# Antibody recognition of integrin beta-4

Integrin beta-4 is an adhesion receptor subunit that helps anchor epithelial cells to the basement membrane. The site examined here combined beta strands, offering backbone hydrogen bonds and nonpolar side chains, with loops rich in charged residues. The binder was an antibody Fv.

Target sequence: GSSGSSGSHDSRLTAGVPDTPTRLVFSALGPTSLRVSWQEPRCERPLQGYSVEYQLLNGGELHRLNIPNPAQTSVVVEDLLPNHSYVFRVRAQSQEGWGREREGVITIESQVSGPSSG

Starting Fv: VH: EVQLVESGGGLVQPGGSLRLSCAASGFTFSYFPIHWVRQAPGKGLEWVAEFKPLSGKAYYADSVKGRFTISADTSKNTAYLQMNSLRAEDTAVYYCARDLVGGPEYSVEDVFLYWGQGTLVTVSS VL: DIQMTQSPSSLSASVGDRVTITCRASQSIGNNLAWYQQKPGKAPKLLIYSASSLQSGVPSRFSGSRSGTDFTLTISSLQPEDFATYYCQQDYSSYLTFGQGTKVEIK

In silico complex, binder last:
């Protein structure tokens, strides 16, 4: 019985889709602006790029940013509503398809500065 | 305070079924993936499954795929692990766990900050 | 799967000792490694994430470091409450894996 041991290893090679991007990090750049960063996921095939999707948690318009450069692991997202929660989903692509997403919920809380007209 | 409380463990015969519950409190349940991690008596830790309430997607370790189903009832802040076709090697303390979100950089990682107390499942004839 | 190999499997130490525990990954995982402490009958407690980041509330005597695929947990001056089993865990792969554990016992 020599046939059983090689099949499971071969099935991992043929899958080839990327794993989930690791360590999703949100850095507020301002009350309406966010840097979204991640780490390159494990993948047995060369990566082709990433997709960053986001929307208001209450079901607003879905936004998608396509990142065709697999060396790019961050993106700045503008025009966000302060004090509103968004869900972000990041996934990687290889020639075998899109991988599992990493998702996170973030709210940019605006800081109150003194009244300018007071 | 974040709390996770498992229940539903017990003694079951090989081939049997059992459903575990993980009751959550102290956080917005639907915002966070919930994981199950098990530990056989005297052994190390083994990741079992993940459920993402926002998307409804579930993921499983190869050792349980096809036999276990993870789900949740967000109105009750509770995750479930349905275990079918149980085997002796499934004997373990089963923990539910929530990943790390936050910290100085506000990061999301598959690293478990919050754990329940565990519930023992014994599969024995 | 990514195998995580801890050494030693157990060690004996006295209060005040410097203790080091190592964890080796079977492939490159970057800094995607966490350390946990577990006492008998209790759930694991997160100590270190991202190889070297100390979790809030964890004493500063705990530290983590990486050299290539080798990761080290250091306890600079062992305290009575530190006698426990320690586990490493990688999260580079979505198929998460843990080391087999290192038991730290009273000498």
């Amino acid at each position: 019985g020599s046939s059983g041991s090689s099949g499971s290893h071969d099935s991992r090679l043929t899958a080839g889709v990327p794993d989930t991007p690791t360590r999703l990090v949100f850095s507020a750049l301002g009350p309406t602006s966010l840097r979204v960063s991640w780490q390159e996921p494990r993948c047995e095939r060369p990566l082709q790029g990433y997709s960053v999707e986001y929307q208001l948690l209450n079901g607003g318009e879905l936004h998608r940013l396509n990142i065709p450069n697999p060396a790019q692991t961050s993106v700045v997202v503008e025009d966000l509503l302060p004090n509103h929660s968004y869900v972000f989903r990041v996934r990687a692509q290889s020639q075998e398809g899109w991988g599992r997403e990493r998702e996170g919920v973030i709210t940019i809380e605006s800081q109150v500065s003194g009244p300018s007209s007071g | 305070e974040v709390q996770l409380v498992e229940s539903g463990g017990g003694l079951v015969q090989p081939g049997g079924s059992l459903r575990l519950s993980c009751a959550a409190s102290g956080f917005t349940f639907s915002y966070f993936p919930i994981h199950w991690v098990r530990q056989a008596p005297g052994k190390g830790l083994e990741w079992v499954a993940e459920f993402k309430p926002l998307s409804g997607k579930a993921y499983y370790a190869d050792s349980v795929k096809g036999r276990f189903t993870i789900s949740a009832d967000t109105s009750k802040n509770t995750a479930y692990l349905q275990m079918n076709s149980l085997r002796a090697e499934d004997t373990a303390v089963y923990y539910c766990a929530r990943d790390l979100v936050g910290g100085p950089e506000y990061s999301v990682e598959d690293v478990f900050l919050y754990w329940g107390q565990g519930t023992l499942v014994t599969v024995s004839s | 799967d990514i195998q995580m190999t801890q050494s030693p499997s157990s060690l004996s130490a006295s209060v005040g000792d410097r203790v080091t525990i190592t964890c080796r990954a079977s492939q490159s995982i970057g800094n995607n490694l966490a350390w946990y402490q577990q006492k008998p009958g209790k759930a694991p407690k997160l100590l270190i994430y991202s190889a070297s980041s100390l979790q809030s509330g964890v004493p500063s005597r705990f530290s983590g470091s990486r050299s290539g695929t080798d990761f080290t947990l250091t306890i600079s001056s062992l305290q009575p409450e530190d006698f426990a089993t320690y586990y490493c865990q990688q999260d580079y792969s979505s198929y998460l894996t843990f080391g087999q554990g290192t038991k730290v016992e009273i000498k």

Residues are numbered sequentially along each chain, not by an antibody convention. All structures were modelled, and every effect on binding came from a computed assessment of the interface rather than an experiment. Each candidate was made from, and compared with, the best design up to that point, called the working design.

## 1. Heavy-chain E105D and E109L

Both glutamates, in CDR-H3, formed salt bridges with target Arg23, and Glu109 also lay against it. With these substitutions, predicted binding was stronger, and the candidate became the working design.

Heavy-chain Asp105 kept its salt bridge, whereas Leu109 only grazed target Arg102. Elsewhere, heavy-chain Asp62 and light-chain Asp1 paired with target Arg12. The second glutamate was apparently dispensable, although neither substitution was tested alone.

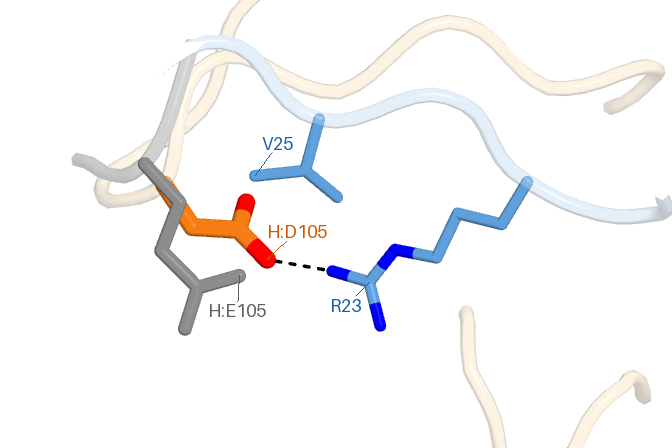
Heavy-chain E105D beside target Arg23 and Val25, with the old side chain gray, the new one orange and target residues blue. Each close-up shows one of several predicted models, with close polar atoms joined by dashes; the discussion ignores those that don't recur across predictions.

## 2. Heavy-chain Y31R and Y106T, light-chain S50N

Heavy-chain Tyr31 rested on target Leu57 and Val105. Heavy-chain Tyr106 made a backbone hydrogen bond with target Phe26 and packed against Phe26 and Ile106, while light-chain Ser50 brushed target Arg23. The modelled interface deteriorated sharply.

Heavy-chain Arg31 and light-chain Asn50 added hydrogen bonds, but heavy-chain Thr106 no longer reached target Ile106. Losing the ring's nonpolar cover may have outweighed the polar gains.

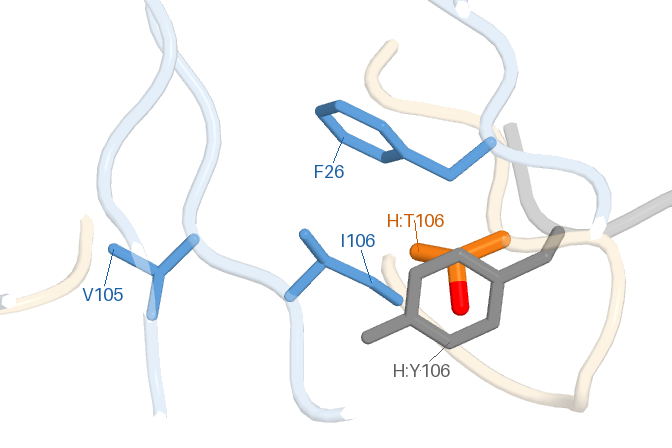
Heavy-chain Y106T with target Phe26, Val105 and Ile106.

## 3. Heavy-chain S107T and L109F, light-chain G30Y

Heavy-chain Ser107 hydrogen-bonded to target Arg23, heavy-chain Leu109 scarcely met the target, and light-chain Gly30 had no stable contact. The modelled interface improved, and all three substitutions were carried forward.

Heavy-chain Thr107 packed against target Arg23 and Val25, and heavy-chain Phe109 against Arg23, while light-chain Tyr30 skimmed target Gln39. Heavy-chain Asp105 traded its salt bridge for contact with target Val25. An arginine offers a flat face and an aliphatic stem as well as a charge, so fuller packing around it plausibly helped.

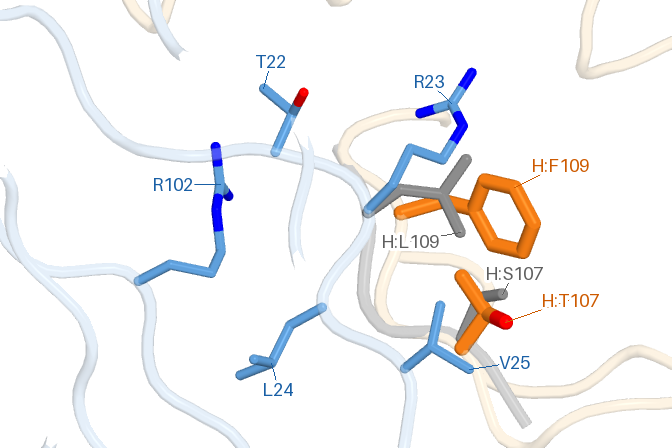
Heavy-chain S107T and L109F with target Thr22 to Val25 and Arg102.

## 4. Heavy-chain Y31N and Y59S

Heavy-chain Tyr31 covered target Leu57 and Val105, while heavy-chain Tyr59 leaned on target Arg100 and hydrogen-bonded to Glu101. Predicted binding became much weaker.

Neither replacement held a steady contact. The smaller side chains probably could not span the gaps, though the cost could not be divided between them.

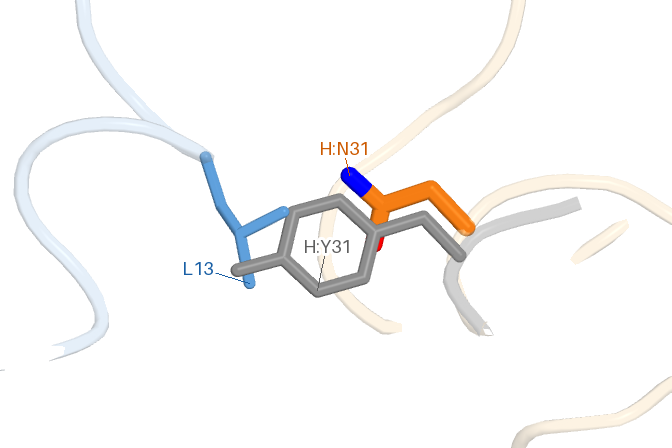
Heavy-chain Y31N with target Leu13, the old binder superimposed on the new pose.

## 5. Heavy-chain S55L and D105S

Heavy-chain Ser55 lay just within reach of target Arg89, Glu101 and Glu103, and heavy-chain Asp105 touched target Val25. A large deterioration of the modelled interface followed.

The Fv could not be placed reliably, so no contacts explained the result. Leucine may have been a poor match for the charged surroundings.

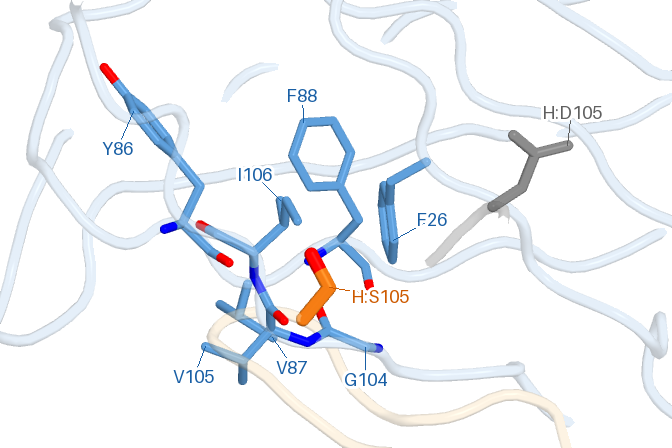
Heavy-chain D105S, overlaid on the earlier pose, with target residues including Phe26, Val87 and Ile106.

## 6. Heavy-chain Y59L and D110Y, light-chain D91Y

Heavy-chain Tyr59 engaged target Arg100 and Glu101. Heavy-chain Asp110 and light-chain Asp91 formed salt bridges with target Arg102 and Arg23, respectively. Predicted binding was far weaker.

No dependable binding orientation emerged. Replacing two arginine partners with bulky neutral rings was a plausible cause, but the lost tyrosine could also have contributed.

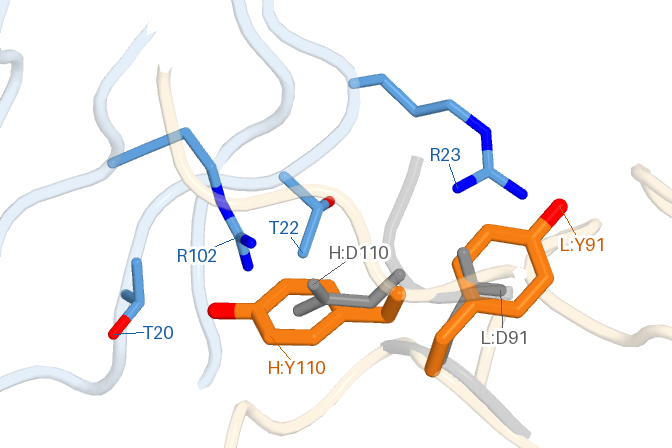
Heavy-chain D110Y and light-chain D91Y, overlaid on the earlier pose, with target Thr20, Thr22, Arg23 and Arg102.

## 7. Heavy-chain Y106H and D110N, light-chain Y95L

Heavy-chain Tyr106 sat against target Phe26 and Ile106, heavy-chain Asp110 paired with target Arg102, and light-chain Tyr95 grazed target Arg12 and Arg100. Predicted binding was essentially unchanged, and the working design stood.

Heavy-chain His106 preserved the tyrosine's contacts and added a hydrogen bond to the backbone of target Val105. Heavy-chain Asn110 hydrogen-bonded to target Arg102, and light-chain Leu95 met target Ser11. Another ring and a neutral polar partner thus seemed adequate in this combination.

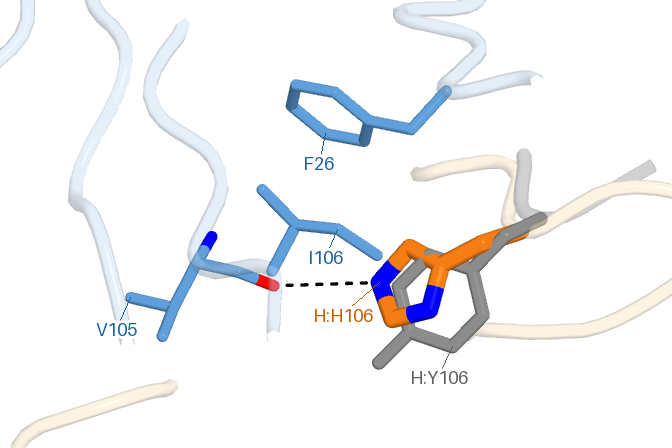
Heavy-chain Y106H with target Phe26, Val105 and Ile106.

## 8. Heavy-chain K52R, light-chain S50P and Y92N

Heavy-chain Lys52 held both the carboxylate and the backbone of target Glu101. Light-chain Ser50 brushed target Arg23, and light-chain Tyr92 lay along target Arg42, bonding to its backbone. The modelled interface deteriorated severely.

The geometry of the complex was too uncertain to assign contacts. A bulkier cation, a proline-constrained loop or the missing ring could each have been responsible.

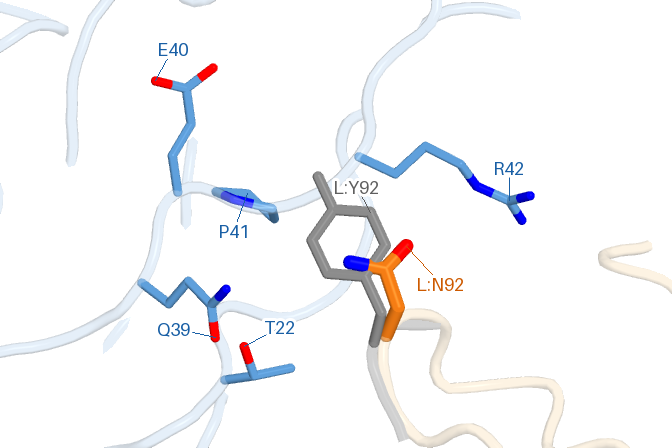
Light-chain Y92N, overlaid on the earlier pose, with target Thr22 and Gln39 to Arg42.

## 9. Heavy-chain V108L, light-chain S93L and Y95R

Heavy-chain Val108 packed against target Leu24 and shared a backbone hydrogen bond with it. Light-chain Ser93 bonded to target Asp19 and Arg42, while light-chain Tyr95 made only glancing contacts. Little changed in predicted binding, and the substitutions were not retained.

Heavy-chain Leu108 reproduced the valine's interactions, as suited a conservative exchange. Light-chain Arg95 found no steady partner. Light-chain Leu93 rested on target Arg42, perhaps offsetting the lost hydrogen bonds.

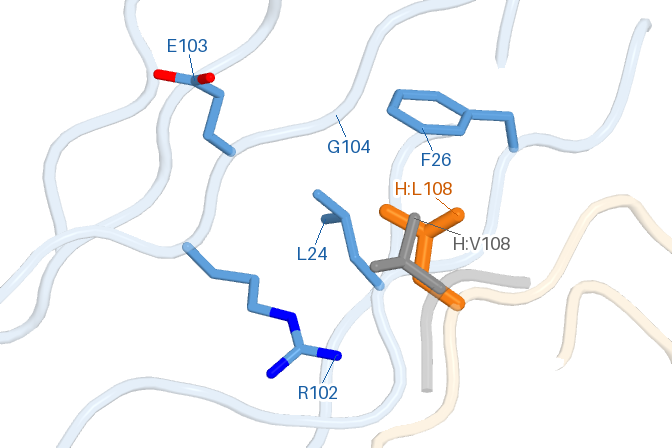
Heavy-chain V108L with target Leu24, Phe26 and Arg102 to Gly104.

## 10. Heavy-chain K57R and Y106F, light-chain Q27E

Heavy-chain Lys57 paired with target Glu101 near the like-charged Arg91. Heavy-chain Tyr106 covered target Phe26 and Ile106, and light-chain Gln27 hydrogen-bonded to target Arg42. The modelled interface held about level, leaving the working design in place.

Heavy-chain Phe106 kept the same contacts, suggesting that the hydroxyl was unnecessary. Heavy-chain Arg57 turned to target His9, and light-chain Glu27 formed a salt bridge with target Arg42, without evident net benefit.

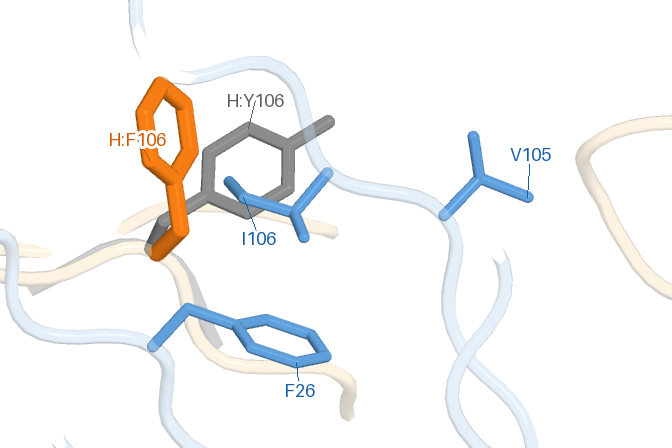
Heavy-chain Y106F with target Phe26, Val105 and Ile106.

## 11. Heavy-chain Y31W and F109Y, light-chain D91L

Heavy-chain Tyr31 lay on target Leu57 and Val105. Target Arg23 received packing from heavy-chain Phe109 and a salt bridge from light-chain Asp91. This candidate had much weaker predicted binding.

Heavy-chain Trp31 retained the packing and also reached target Ser85. However, heavy-chain Tyr109 hardly met target Arg23, and light-chain Leu91 offered only a backbone hydrogen bond to target Thr22. Depriving the arginine of both cover and countercharge was the likeliest explanation.

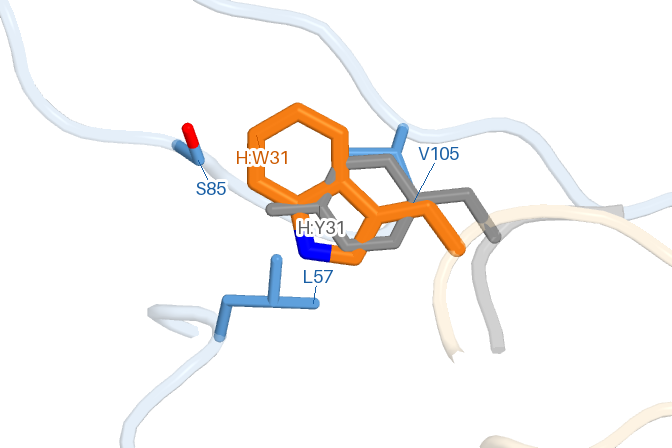
Heavy-chain Y31W with target Leu57, Ser85 and Val105.

## 12. Heavy-chain G103P and V108I, light-chain Y95S

Heavy-chain Gly103 had no lasting contact, heavy-chain Val108 paired with target Leu24, and light-chain Tyr95 skimmed target Arg12 and Arg100. Predicted binding grew stronger, and these substitutions entered the working design.

Heavy-chain Ile108 kept the backbone bond, and light-chain Ser95 hydrogen-bonded to target Arg12. Further bonds joined heavy-chain Asp105 to target Ser27 and light-chain Asn31 to target Arg23. Heavy-chain Pro103 made no steady contact but may have stiffened CDR-H3. The individual contributions remained unresolved.

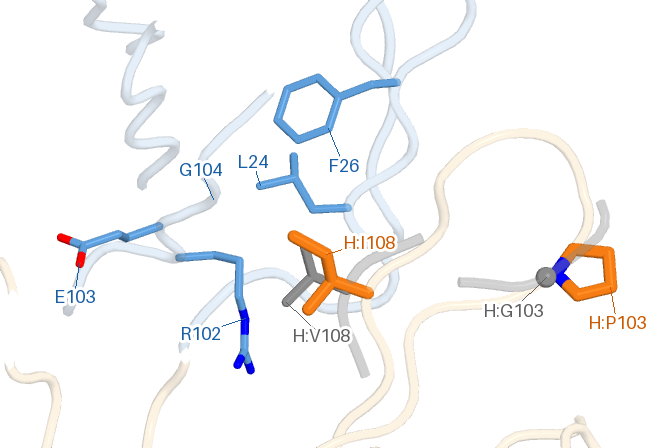
Heavy-chain V108I and G103P with target Leu24, Phe26 and Arg102 to Gly104.

## 13. Heavy-chain L54M, S55G and P104T

Heavy-chain Leu54 nestled among target Leu57, Val87 and Glu103. Neighboring Ser55 brushed target Arg89 and Glu103, and heavy-chain Pro104 grazed target Val25. The modelled interface deteriorated greatly.

No trustworthy arrangement was available to explain the loss. All three substitutions added flexibility, which might have loosened CDR-H2 and CDR-H3.

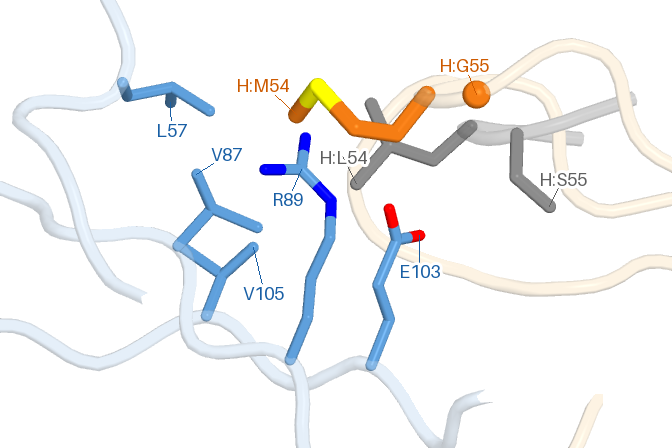
Heavy-chain L54M and S55G with target Leu57, Val87, Arg89, Glu103 and Val105.

## 14. Light-chain Y92F and S95D

Light-chain Tyr92 packed against target Gln39 and Arg42 and bonded to the latter's backbone, while light-chain Ser95 bonded to target Arg12. Predicted binding stayed much the same, and the candidate was set aside.

Light-chain Phe92 retained the packing alone, and light-chain Asp95 formed no stable contact despite its complementary charge. Neither lost hydrogen bond appeared essential.

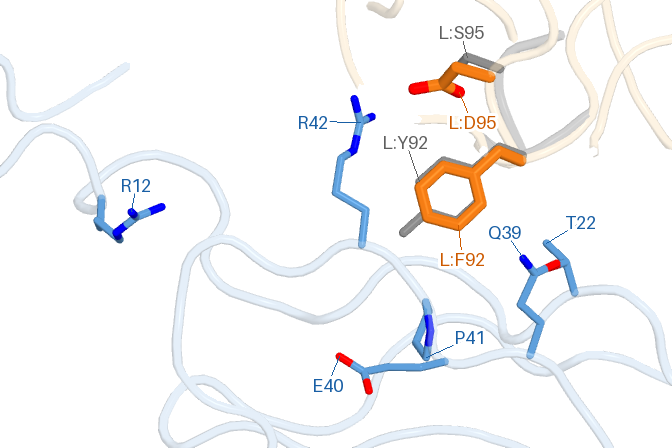
Light-chain Y92F and S95D with target Arg12, Thr22 and Gln39 to Arg42.

## 15. Heavy-chain P104T and Y106G

Heavy-chain Pro104 lightly touched target Val25, whereas heavy-chain Tyr106 engaged target Phe26 and Ile106. Far weaker binding was predicted.

The Fv shifted, and heavy-chain Thr104 had no steady partner. Heavy-chain Gly106 lost both the packing and the backbone bond, merely grazing target Leu24. Because threonine had preserved that bond in candidate 2, a side chain here probably helped hold the backbone in register.

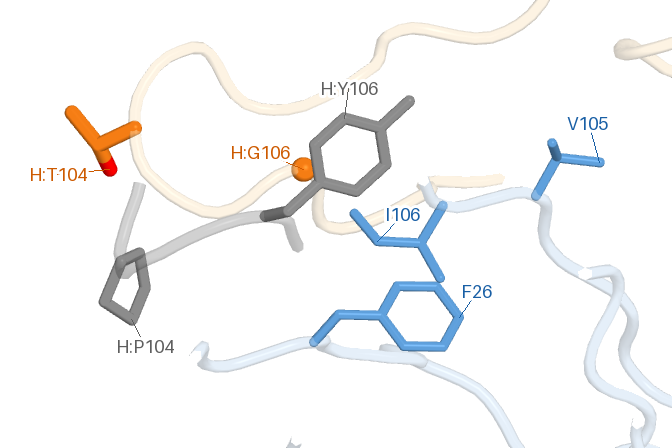
Heavy-chain Y106G and P104T with target Phe26, Val105 and Ile106.

## 16. Heavy-chain D105L and I108Y, light-chain S93Q

Hydrogen bonds linked heavy-chain Asp105 to target Ser27, the heavy-chain Ile108 backbone to target Leu24, and light-chain Ser93 to target Asp19 and Arg42. Predicted binding was weaker.

Heavy-chain Tyr108 kept its backbone bond, packed against target Phe26 and Gly104, and bonded to the backbone of target Val105. Heavy-chain Leu105 offered only packing, on target Val25 and Ser27, and light-chain Gln93 scarcely reached target Asp19. The lost polar interactions may have outweighed the ring's new contacts.

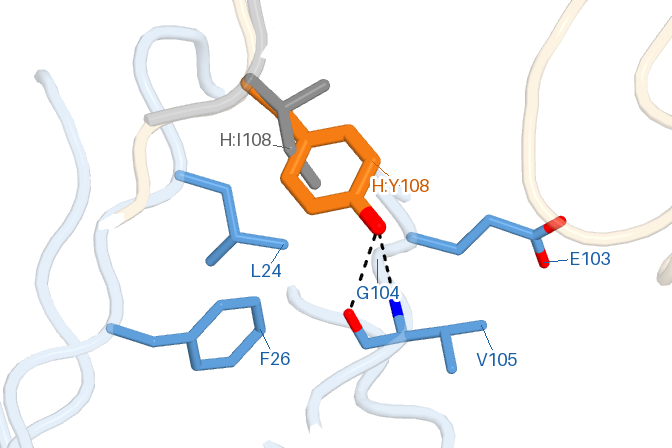
Heavy-chain I108Y with target Leu24, Phe26 and Glu103 to Val105.

## The resulting design and the target's preferences

Candidate 12 was the best overall, with a confidently modelled interface and much stronger predicted binding than the starting Fv. It carried heavy-chain G103P, E105D, S107T, V108I and E109F, with light-chain G30Y and Y95S.

Final Fv: VH: EVQLVESGGGLVQPGGSLRLSCAASGFTFSYFPIHWVRQAPGKGLEWVAEFKPLSGKAYYADSVKGRFTISADTSKNTAYLQMNSLRAEDTAVYYCARDLVGPPDYTIFDVFLYWGQGTLVTVSS VL: DIQMTQSPSSLSASVGDRVTITCRASQSIYNNLAWYQQKPGKAPKLLIYSASSLQSGVPSRFSGSRSGTDFTLTISSLQPEDFATYYCQQDYSSSLTFGQGTKVEIK

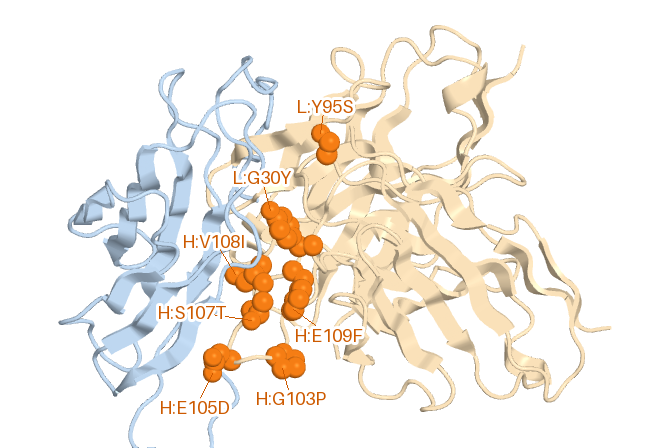
The final complex, with the target pale blue, the binder pale orange and side chains differing from the start as orange spheres.

Because substitutions always came in groups, preferences at single positions were inferences. The predictions favored a CDR-H3 whose backbone paired with target Phe26 and Leu24 through heavy-chain positions 106 and 108. The first suited a ring (tyrosine, phenylalanine or histidine), and the second a branched aliphatic side chain. Around target Arg23, they favored packing from heavy-chain Thr107 and Phe109 with a countercharge from light-chain Asp91. Target Arg102 accepted aspartate or asparagine at heavy-chain 110.

On the flanks, the predictions favored keeping heavy-chain Tyr31 and Leu54 on the nonpolar patch around target Leu57, heavy-chain Lys52 and Tyr59 beside target Glu101 and Arg100, and an aromatic residue at light-chain 92 against target Arg42. Light-chain 95 tolerated varied chemistry. They disfavored combinations that replaced contacting rings with small side chains, stripped arginines of their polar partners or added loop flexibility, and extra contacts alone did not assure stronger predicted binding.